# Reshaping a nanobody against a Flavobacteriaceae protein

The target is a Flavobacteriaceae protein containing an NADH:ubiquinone oxidoreductase intermediate-associated protein 30 domain.

Target sequence: MRTLINLLFVVHCFAFAEAQQVWDDFTTGPLKQITTLKAEKIKIEQPGKNILGGTRYITYNVTENPYQQLFQLTIQKGTLISSTGFGTASSMNITYGGNRERALNMDLSRYKTIKISLKGKTNFARVYLNMWSNGANRAFWRGNRENHLPFQGSINAMGVNSKKVISIPLEQLTAKKATTDSPSAFDIADVDSVLIQFYGFPATGVNYAIDKIWVE

Its site consists mostly of loops, with exposed rings at P66, Y67, F86, F201 and P202, small residues at G87 and A203, and charges at E64, R126 and R145. The binder is a 125-residue nanobody.

Starting sequence: QVQLVESGGGSVQAGGSLRLSCAASGRTGSIDFLAWFRQAPGKERENVAVILIIINKTYYAESVKGRFTISRDNAKNTVYLQMNSLKPEDTAVYYCAAASIKTQKNQFANEFNYWGQGTQVTVSS

This is the structural model for those sequences.
């Protein structure tokens, strides 16, 4: 009886260990970028722990700022905060992995859903996901009418105060398939890079906070 | 300050059109942004369209892009929402709203400070 109980405990421990894979918990930092904008693009590279592939790559792009508003991008105490004022058109890309020596070589075949945890008041228009395997073989998800996928996190700029988890089902990705002219395909078992884009709705400014990205 | 009054709401069959108007009065010279919002029963208020006055540029929610057009008439201090190809899910109370950079509590508050009373739009199947 004691031997059987001990065996069951070991089995449950192994099953529990496969529940989640954390991609970023934003404990690596700090980051503080506060500037008045005519910058076209700001690139930030942050190596550290609890980051998929060991390094977070951020590209922050401001395309319009007719009212000369500030933007803020901070990482502090497990939270990334992105804020822009009225009339600013912006986007933020967070990239993990890359080509060659930066390749993740990540097997996602045992997982089902990418999750992004938001905190506090948030407003943004879209979240886009892209993943690549073996060079240019892409899979993507867009929470817009073209993909007919639910777009969690599309938030009205006025008065939306919610804590939300964006869920991106892996089975709903649009993935490149092999063809006669292009015989390689996206391979969920060999993902080399991940790009998540947060697109701001320019007319109302953009405020959001992210405290975790993971797959389960 | 600024007063906003909506008009042009009503009932229409799916596929039909309506044009909403919003007359602005008072100290309208300080307004930087004009917008339409809507609120369906049981849902949160959502932005539908915005016009940035200084560059005369428009932005739309994805759900109305290609169907709705925001415009304004400077001489009449009036903003319009032309709504074409209406669907039952467009049924809501529509609000005109305005904002000024100078009345924001801080640079990241991003609040519309002036609101109309709303006008009902009903789209039947």
């Amino acid at each position: 009886m004691r031997t059987l109980i001990n065996l069951l405990f070991v089995v449950h421990c192994f099953a529990f260990a496969e529940a989640q894979q954390v991609w970023d918990d934003f404990t690596t930092g700090p980051l503080k970028q506060i500037t008045t904008l005519k910058a076209e693009k700001i690139k930030i590279e942050q190596p550290g722990k609890n980051i998929l592939g060991g390094t977070r790559y951020i590209t922050y792009n401001v395309t319009e700022n007719p009212y000369q508003q500030l933007f803020q991008l901070t990482i502090q105490k497990g939270t990334l905060i992105s804020s822009t004022g009225f009339g600013t058109a912006s986007s933020m890309n967070i990239t993990y992995g890359g080509n060659r020596e930066r390749a993740l070589n990540m097997d996602l075949s045992r997982y089902k859903t990418i999750k992004i945890s938001l905190k506090g008041k948030t407003n943004f228009a879209r979240v886009y996901l892209n993943m690549w395997s073996n060079g240019a073989n892409r899979a993507f998800w867009r929470g817009n009418r073209e993909n007919h996928l639910p777009f969690q996190g599309s938030i009205n700029a006025m008065g939306v105060n919610s804590k939300k988890v964006i869920s991106i089902p892996l089975e709903q990705l649009t993935a490149k398939k092999a063809t006669t002219d292009s015989p390689s395909a996206f391979d969920i078992a060999d993902v080399d890079s991940v790009l998540i884009q947060f697109y701001g709705f320019p007319a109302t400014g953009v405020n959001y906070a992210i405290d975790k990205i993971w797959v389960e | 300050q600024v007063q906003l009054v909506e008009s042009g709401g009503g009932s229409v069959q799916a596929g039909g059109s309506l044009r909403l108007s919003c007359a602005a009065s008072g100290r309208t010279g300080s307004i930087d942004f004009l917008a339409w919002f809507r609120q369906a029963p049981g849902k949160e208020r959502e932005n539908v369209a915005v016009i940035l006055i200084i560059i005369n540029k428009t932005y739309y929610a994805e759900s109305v892009k290609g169907r709705f057009t925001i415009s304004r008439d400077n001489a009449k201090n009036t903003v319009y929402l032309q709504m074409n190809s209406l669907k039952p899910e467009d049924t809501a109370v529509y609000y005109c709203a305005a904002a000024s950079i100078k009345t924001q509590k801080n640079q990241f508050a991003n609040e519309f400070n002036y609101w109309g009373q709303g006008t009902q739009v009903t789209v039947s199947s």

Numbering is sequential along each chain, without an antibody numbering scheme. Replacements are always in the binder, and the residues they touch are the target's. All structures and binding outcomes here are computer predictions, not measurements.

## 1. Positions 32, 52, 54 and 101

What follows from D to H at position 32, L to F at 52, I to K at 54 and I to V at 101? All four original residues touch the target's Y67, with L52 also reaching A203 and I101 reaching Q69.

The mutant is predicted to bind more weakly than the starting design, which remains the running best. No reliable pose emerges. Disturbing four neighbours of one ring may be too much at once.

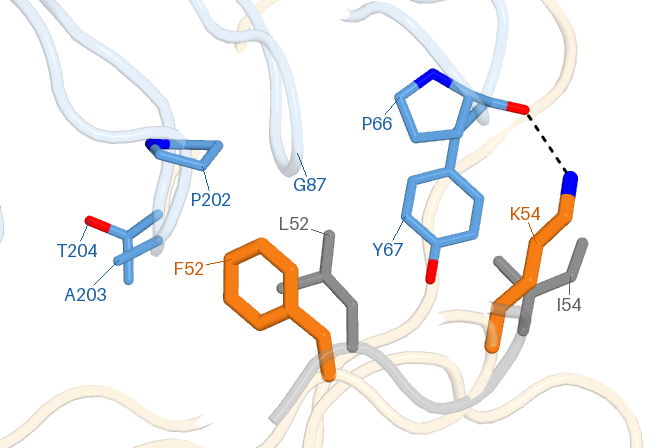
L to F at 52 and I to K at 54 near target P66, Y67 and A203, with old side chains gray, new ones orange and target residues blue. Dashes in these pictures mark polar contacts in a single prediction; the text counts only contacts that most of the models share.

## 2. Positions 52, 57, 108 and 110

How does the binder take L to N at position 52, K to Y at 57, F to G at 108 and N to D at 110? L52 touches Y67 and A203, K57 forms a salt bridge with E64, F108 covers a patch around L70, and N110 hydrogen-bonds to the backbone of T84 and F86.

The modelled interaction gets weaker, and the binder's placement is uncertain. Losing hydrophobic surface and a charge pair together is a plausible cause.

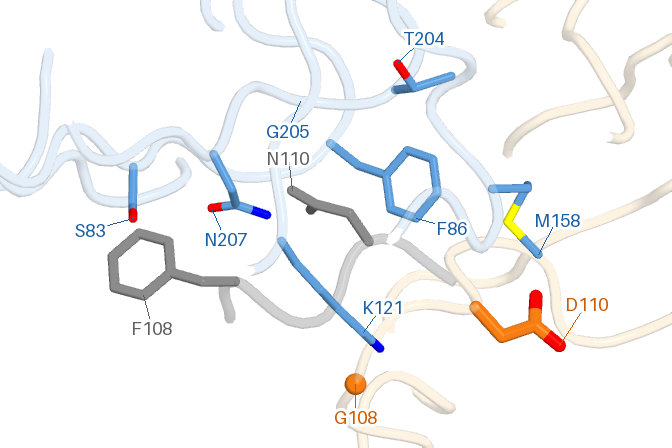
N to D at 110 and F to G at 108, with target S83, F86 and N207.

## 3. Positions 33 and 53

What about F to L at position 33 and I to V at 53? F33, in CDR1, rests on Y67, F86 and G87, while I53, in CDR2, makes a backbone hydrogen bond to Y67.

This mutant is predicted to bind better and becomes the running best. L33 touches only F86, and V53 keeps the backbone bond. Binder I101 gains F86, N47 gains F151 and E111 gains S154, so the smaller side chains may let the surfaces settle together.

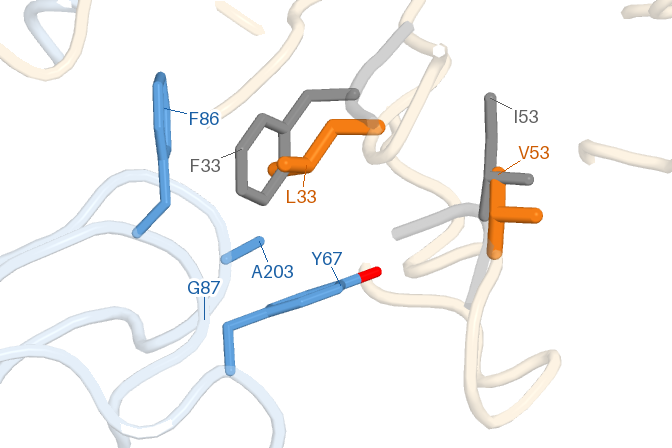
F to L at 33 and I to V at 53, with target Y67, F86 and G87.

## 4. Positions 59 and 112

What happens with Y to F at position 59 and F to Y at 112? Y59 hydrogen-bonds to E64 and lies against F201, P202 and A203. F112 contacts F86 and T204.

Predicted binding is far weaker, with no dependable pose. Removing the hydroxyl that bonds to E64 could matter in this setting, but the two replacements cannot be separated.

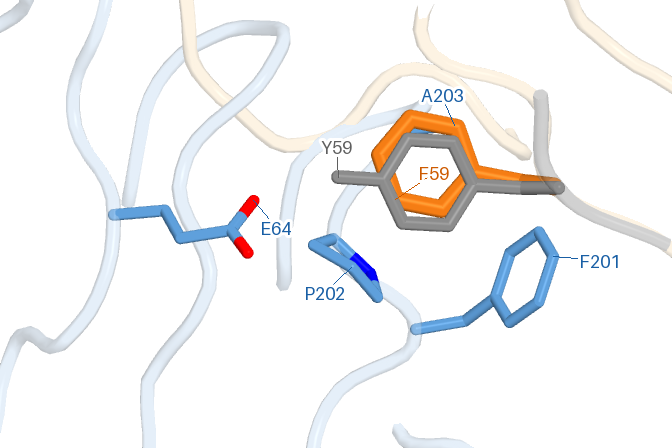
Y to F at 59, with target E64, F201 and P202.

## 5. Positions 54, 99 and 112

How do I to K at position 54, A to V at 99 and F to Y at 112 fare? I54 touches Y67 and bonds to it through the backbone. A99 and F112 both meet F86, and F112 also meets T204.

The modelled interaction gets stronger, and all three carry forward. In a shifted pose, K54 keeps Y67 and adds a hydrogen bond to the backbone of P66. V99 stays on F86, Y112 bonds to the backbone of A203, and binder L33 gains Y67, G87 and A203. The new bonds may outweigh lost contacts, including binder N110's bond to T84. Both K54 and Y112 appeared in weaker mutants, so context evidently matters.

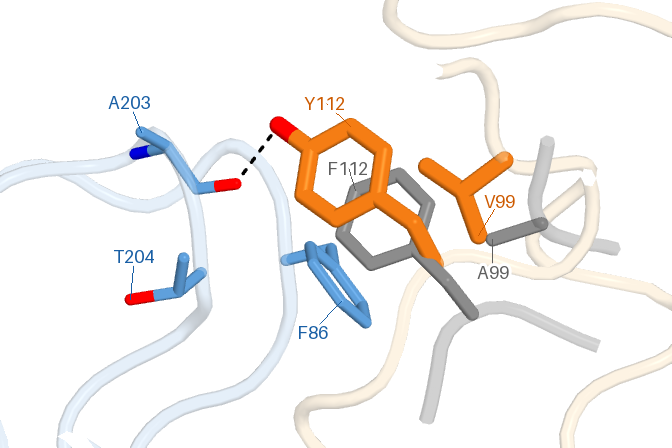
F to Y at 112 and A to V at 99, with target F86, A203 and T204.

## 6. Positions 32, 33, 52 and 110

What comes of D to V at position 32, L to V at 33, L to D at 52 and N to R at 110? D32 holds Y67, L33 sits among Y67, F86, G87 and A203, L52 contacts P66, Y67, G87 and P202, and N110 touches T204 and G205.

The mutant is predicted to bind much worse and cannot be placed reliably. A charge in L52's largely nonpolar surroundings is one suspect.

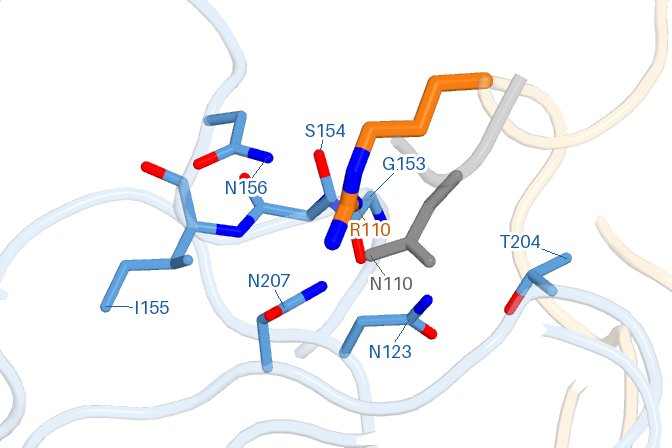
N to R at 110, with target S154, T204 and N207.

## 7. Positions 33, 50 and 112

What is the effect of L to I at position 33, V to I at 50 and Y to T at 112? All three current residues touch A203. L33 and Y112 share F86, and Y112 bonds to A203's backbone.

The modelled interaction weakens sharply, leaving no convincing pose. Threonine is probably too short to replace the tyrosine, and isoleucine's branching may fit poorly.

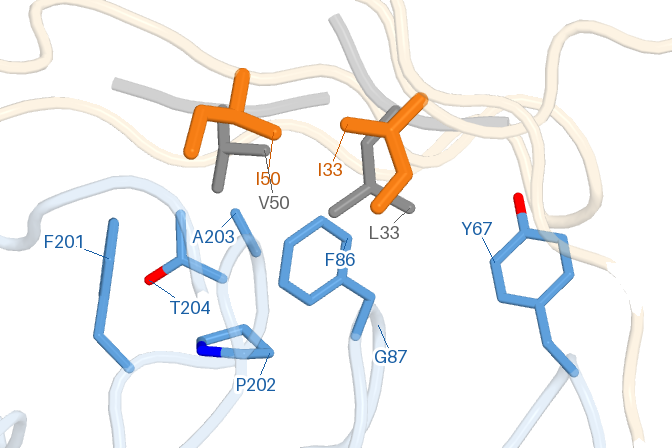
L to I at 33 and V to I at 50, with target F86, G87 and A203.

## 8. Positions 32 and 52

Where do D to L at position 32 and L to Y at 52 lead? Both current residues contact Y67, D32 with a backbone hydrogen bond, and L52 also meets P66, G87 and P202.

This pair is predicted to bind far more weakly, and its pose is unresolved. Tyrosine may crowd leucine's space, or aspartate may help shape CDR1.

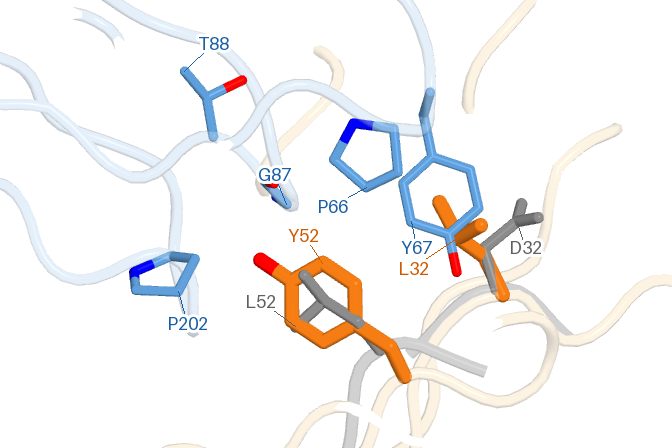
L to Y at 52 and D to L at 32, with target P66, Y67 and P202.

## 9. Positions 33 and 101

How does the interface respond to L to K at position 33 and I to H at 101? Both current side chains lie against the rings of Y67 and F86.

Predicted binding falls steeply, without a trustworthy pose. Burying charged or polar groups between these rings probably costs hydration that the target cannot repay.

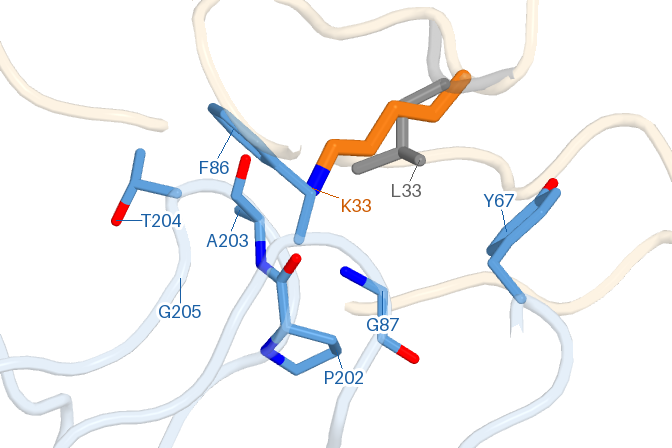
L to K at 33, with target Y67, F86 and A203.

## 10. Positions 52, 104, 106 and 110

What of L to Y at position 52, Q to F at 104, N to T at 106 and N to Y at 110? L52 lies by P66, Y67, G87 and P202, Q104 touches F86, N106 has no lasting contact, and N110 meets T204 and G205.

The mutant is predicted to bind much more weakly, and no clear pose forms. Three added rings may be too bulky. Y52 is shared with mutant 8 but never tested alone.

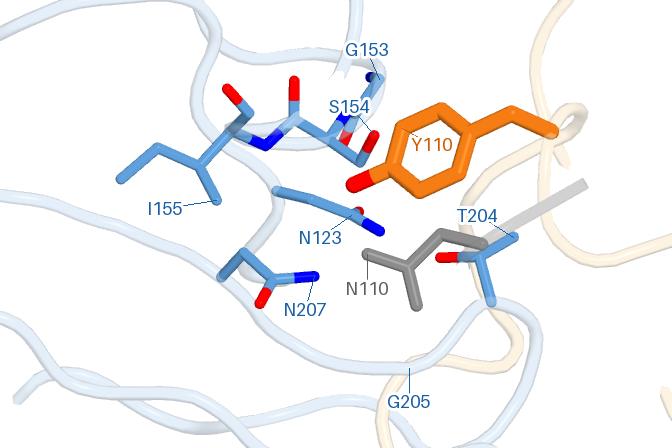
N to Y at 110, with target T204, G205 and N207.

## 11. Positions 59 and 108

What results from Y to G at position 59 and F to L at 108? Y59 rests on F201 and P202. F108 contacts L70, F71, S83 and T84, and bonds to N207 through the backbone.

The modelled interaction gets weaker. G59 only grazes F201, while L108 meets L70, Q72 and S83 without the N207 bond. Binder L33 loses G87 and A203. Reduced packing seems to outweigh a new salt bridge from binder E44 to K121.

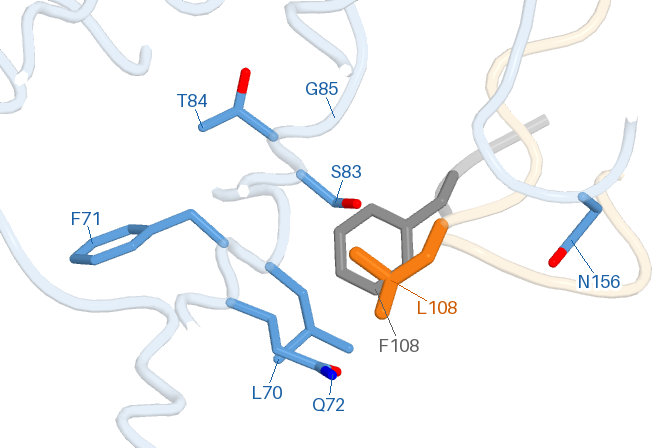
F to L at 108, with target L70, Q72 and S83.

## 12. Positions 32 and 108

How do D to H at position 32 and F to Y at 108 compare with the running best? D32 holds Y67, and F108 covers the patch around L70 and T84.

Binding is predicted to be far worse, with no credible pose. The contacts leave the cause open, though every mutant replacing D32 has fallen behind.

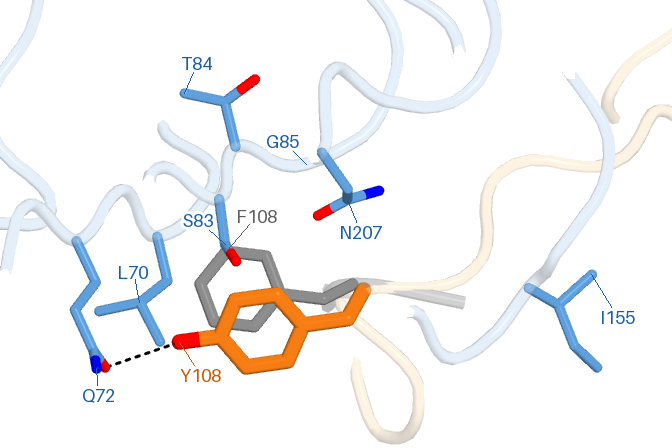
F to Y at 108, with target L70, S83 and T84.

## 13. Positions 58, 59, 104 and 108

What happens with T to P at position 58, Y to F at 59, Q to V at 104 and F to W at 108? T58 has no persistent contact, Y59 lies on F201 and P202, Q104 touches F86, and F108 covers the L70 patch.

The mutant is predicted to bind more tightly and becomes the running best. P58 makes no steady contact, F59 adds A89, and V104 stays on F86. W108 leaves the patch and merely brushes S154 and N207. More hydrophobic packing at 59 and 104 may explain the gain. Unlike in mutant 4, the Y59 being replaced has no bond to E64 to lose.

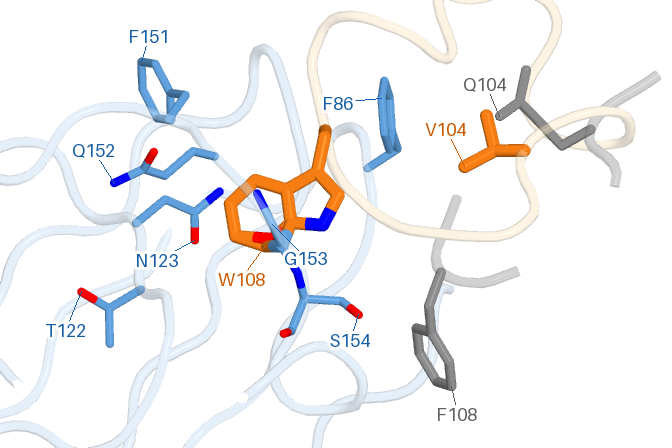
F to W at 108 and Q to V at 104, with target F86 and S154.

## 14. Positions 59, 104, 108 and 112

What about F to Y at position 59, V to K at 104, W to F at 108 and Y to F at 112? F59 contacts A89, F201 and P202, V104 and Y112 meet F86, Y112 bonds to A203, and W108 makes only glancing contact.

This mutant is predicted to bind worse. F108 regains the L70 patch and K104 still touches F86, but Y59 loses A89 and F112 loses the A203 bond. The patch apparently cannot make up for the other changes.

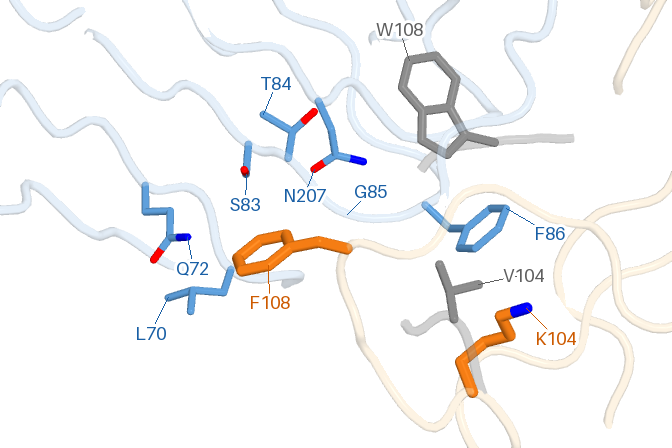
W to F at 108 and V to K at 104, with target L70, T84 and F86.

## 15. Positions 53, 55 and 57

What follows from V to L at position 53, I to A at 55 and K to R at 57? V53 makes a backbone bond to Y67, I55 touches P66, and K57 both lies against E64 and forms a salt bridge with it.

The modelled interaction gets much weaker. The backbone bond, the P66 contact and the salt bridge all survive, so the contacts do not explain a drop this large.

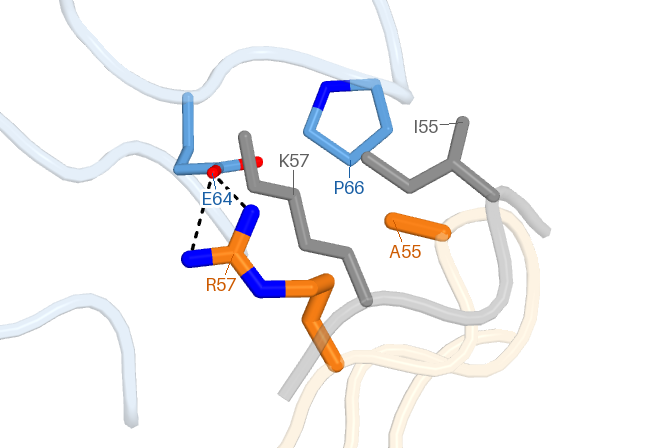
I to A at 55 and K to R at 57, with target E64 and P66.

## The best design and what the target wants

Mutant 13 is the overall best, carrying L33, V53, K54, P58, F59, V99, V104, W108 and Y112. It is predicted to bind far better than the starting design, with moderate confidence in the interface.

Final sequence: QVQLVESGGGSVQAGGSLRLSCAASGRTGSIDLLAWFRQAPGKERENVAVILVKINKPFYAESVKGRFTISRDNAKNTVYLQMNSLKPEDTAVYYCAAVSIKTVKNQWANEYNYWGQGTQVTVSS

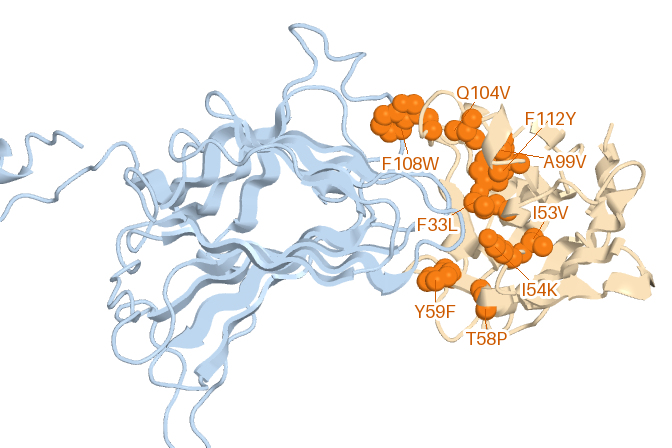
The final complex, with the target pale blue, the binder pale orange and side chains that differ from the start as orange spheres.

The predictions favor compact hydrophobic side chains around the target's Y67, F86 and G87, supplied by binder L33, L52, V99, I101 and V104. Binder V50 and F59 cover the stretch from F201 to A203, and I55 rests on P66.

Polar anchors complete the modelled interface. Binder D32, V53 and K54 make backbone hydrogen bonds to Y67, while K54 and Y112 bond to the backbones of P66 and A203. Binder K57 pairs with E64, and E46 with R145. Covering the L70 patch appears optional.

The predictions argue against replacing D32, putting charges or rings at 33 or 52, and stripping the rings from 59 or 112. Every mutant changes several positions, so these preferences are inferences from combinations.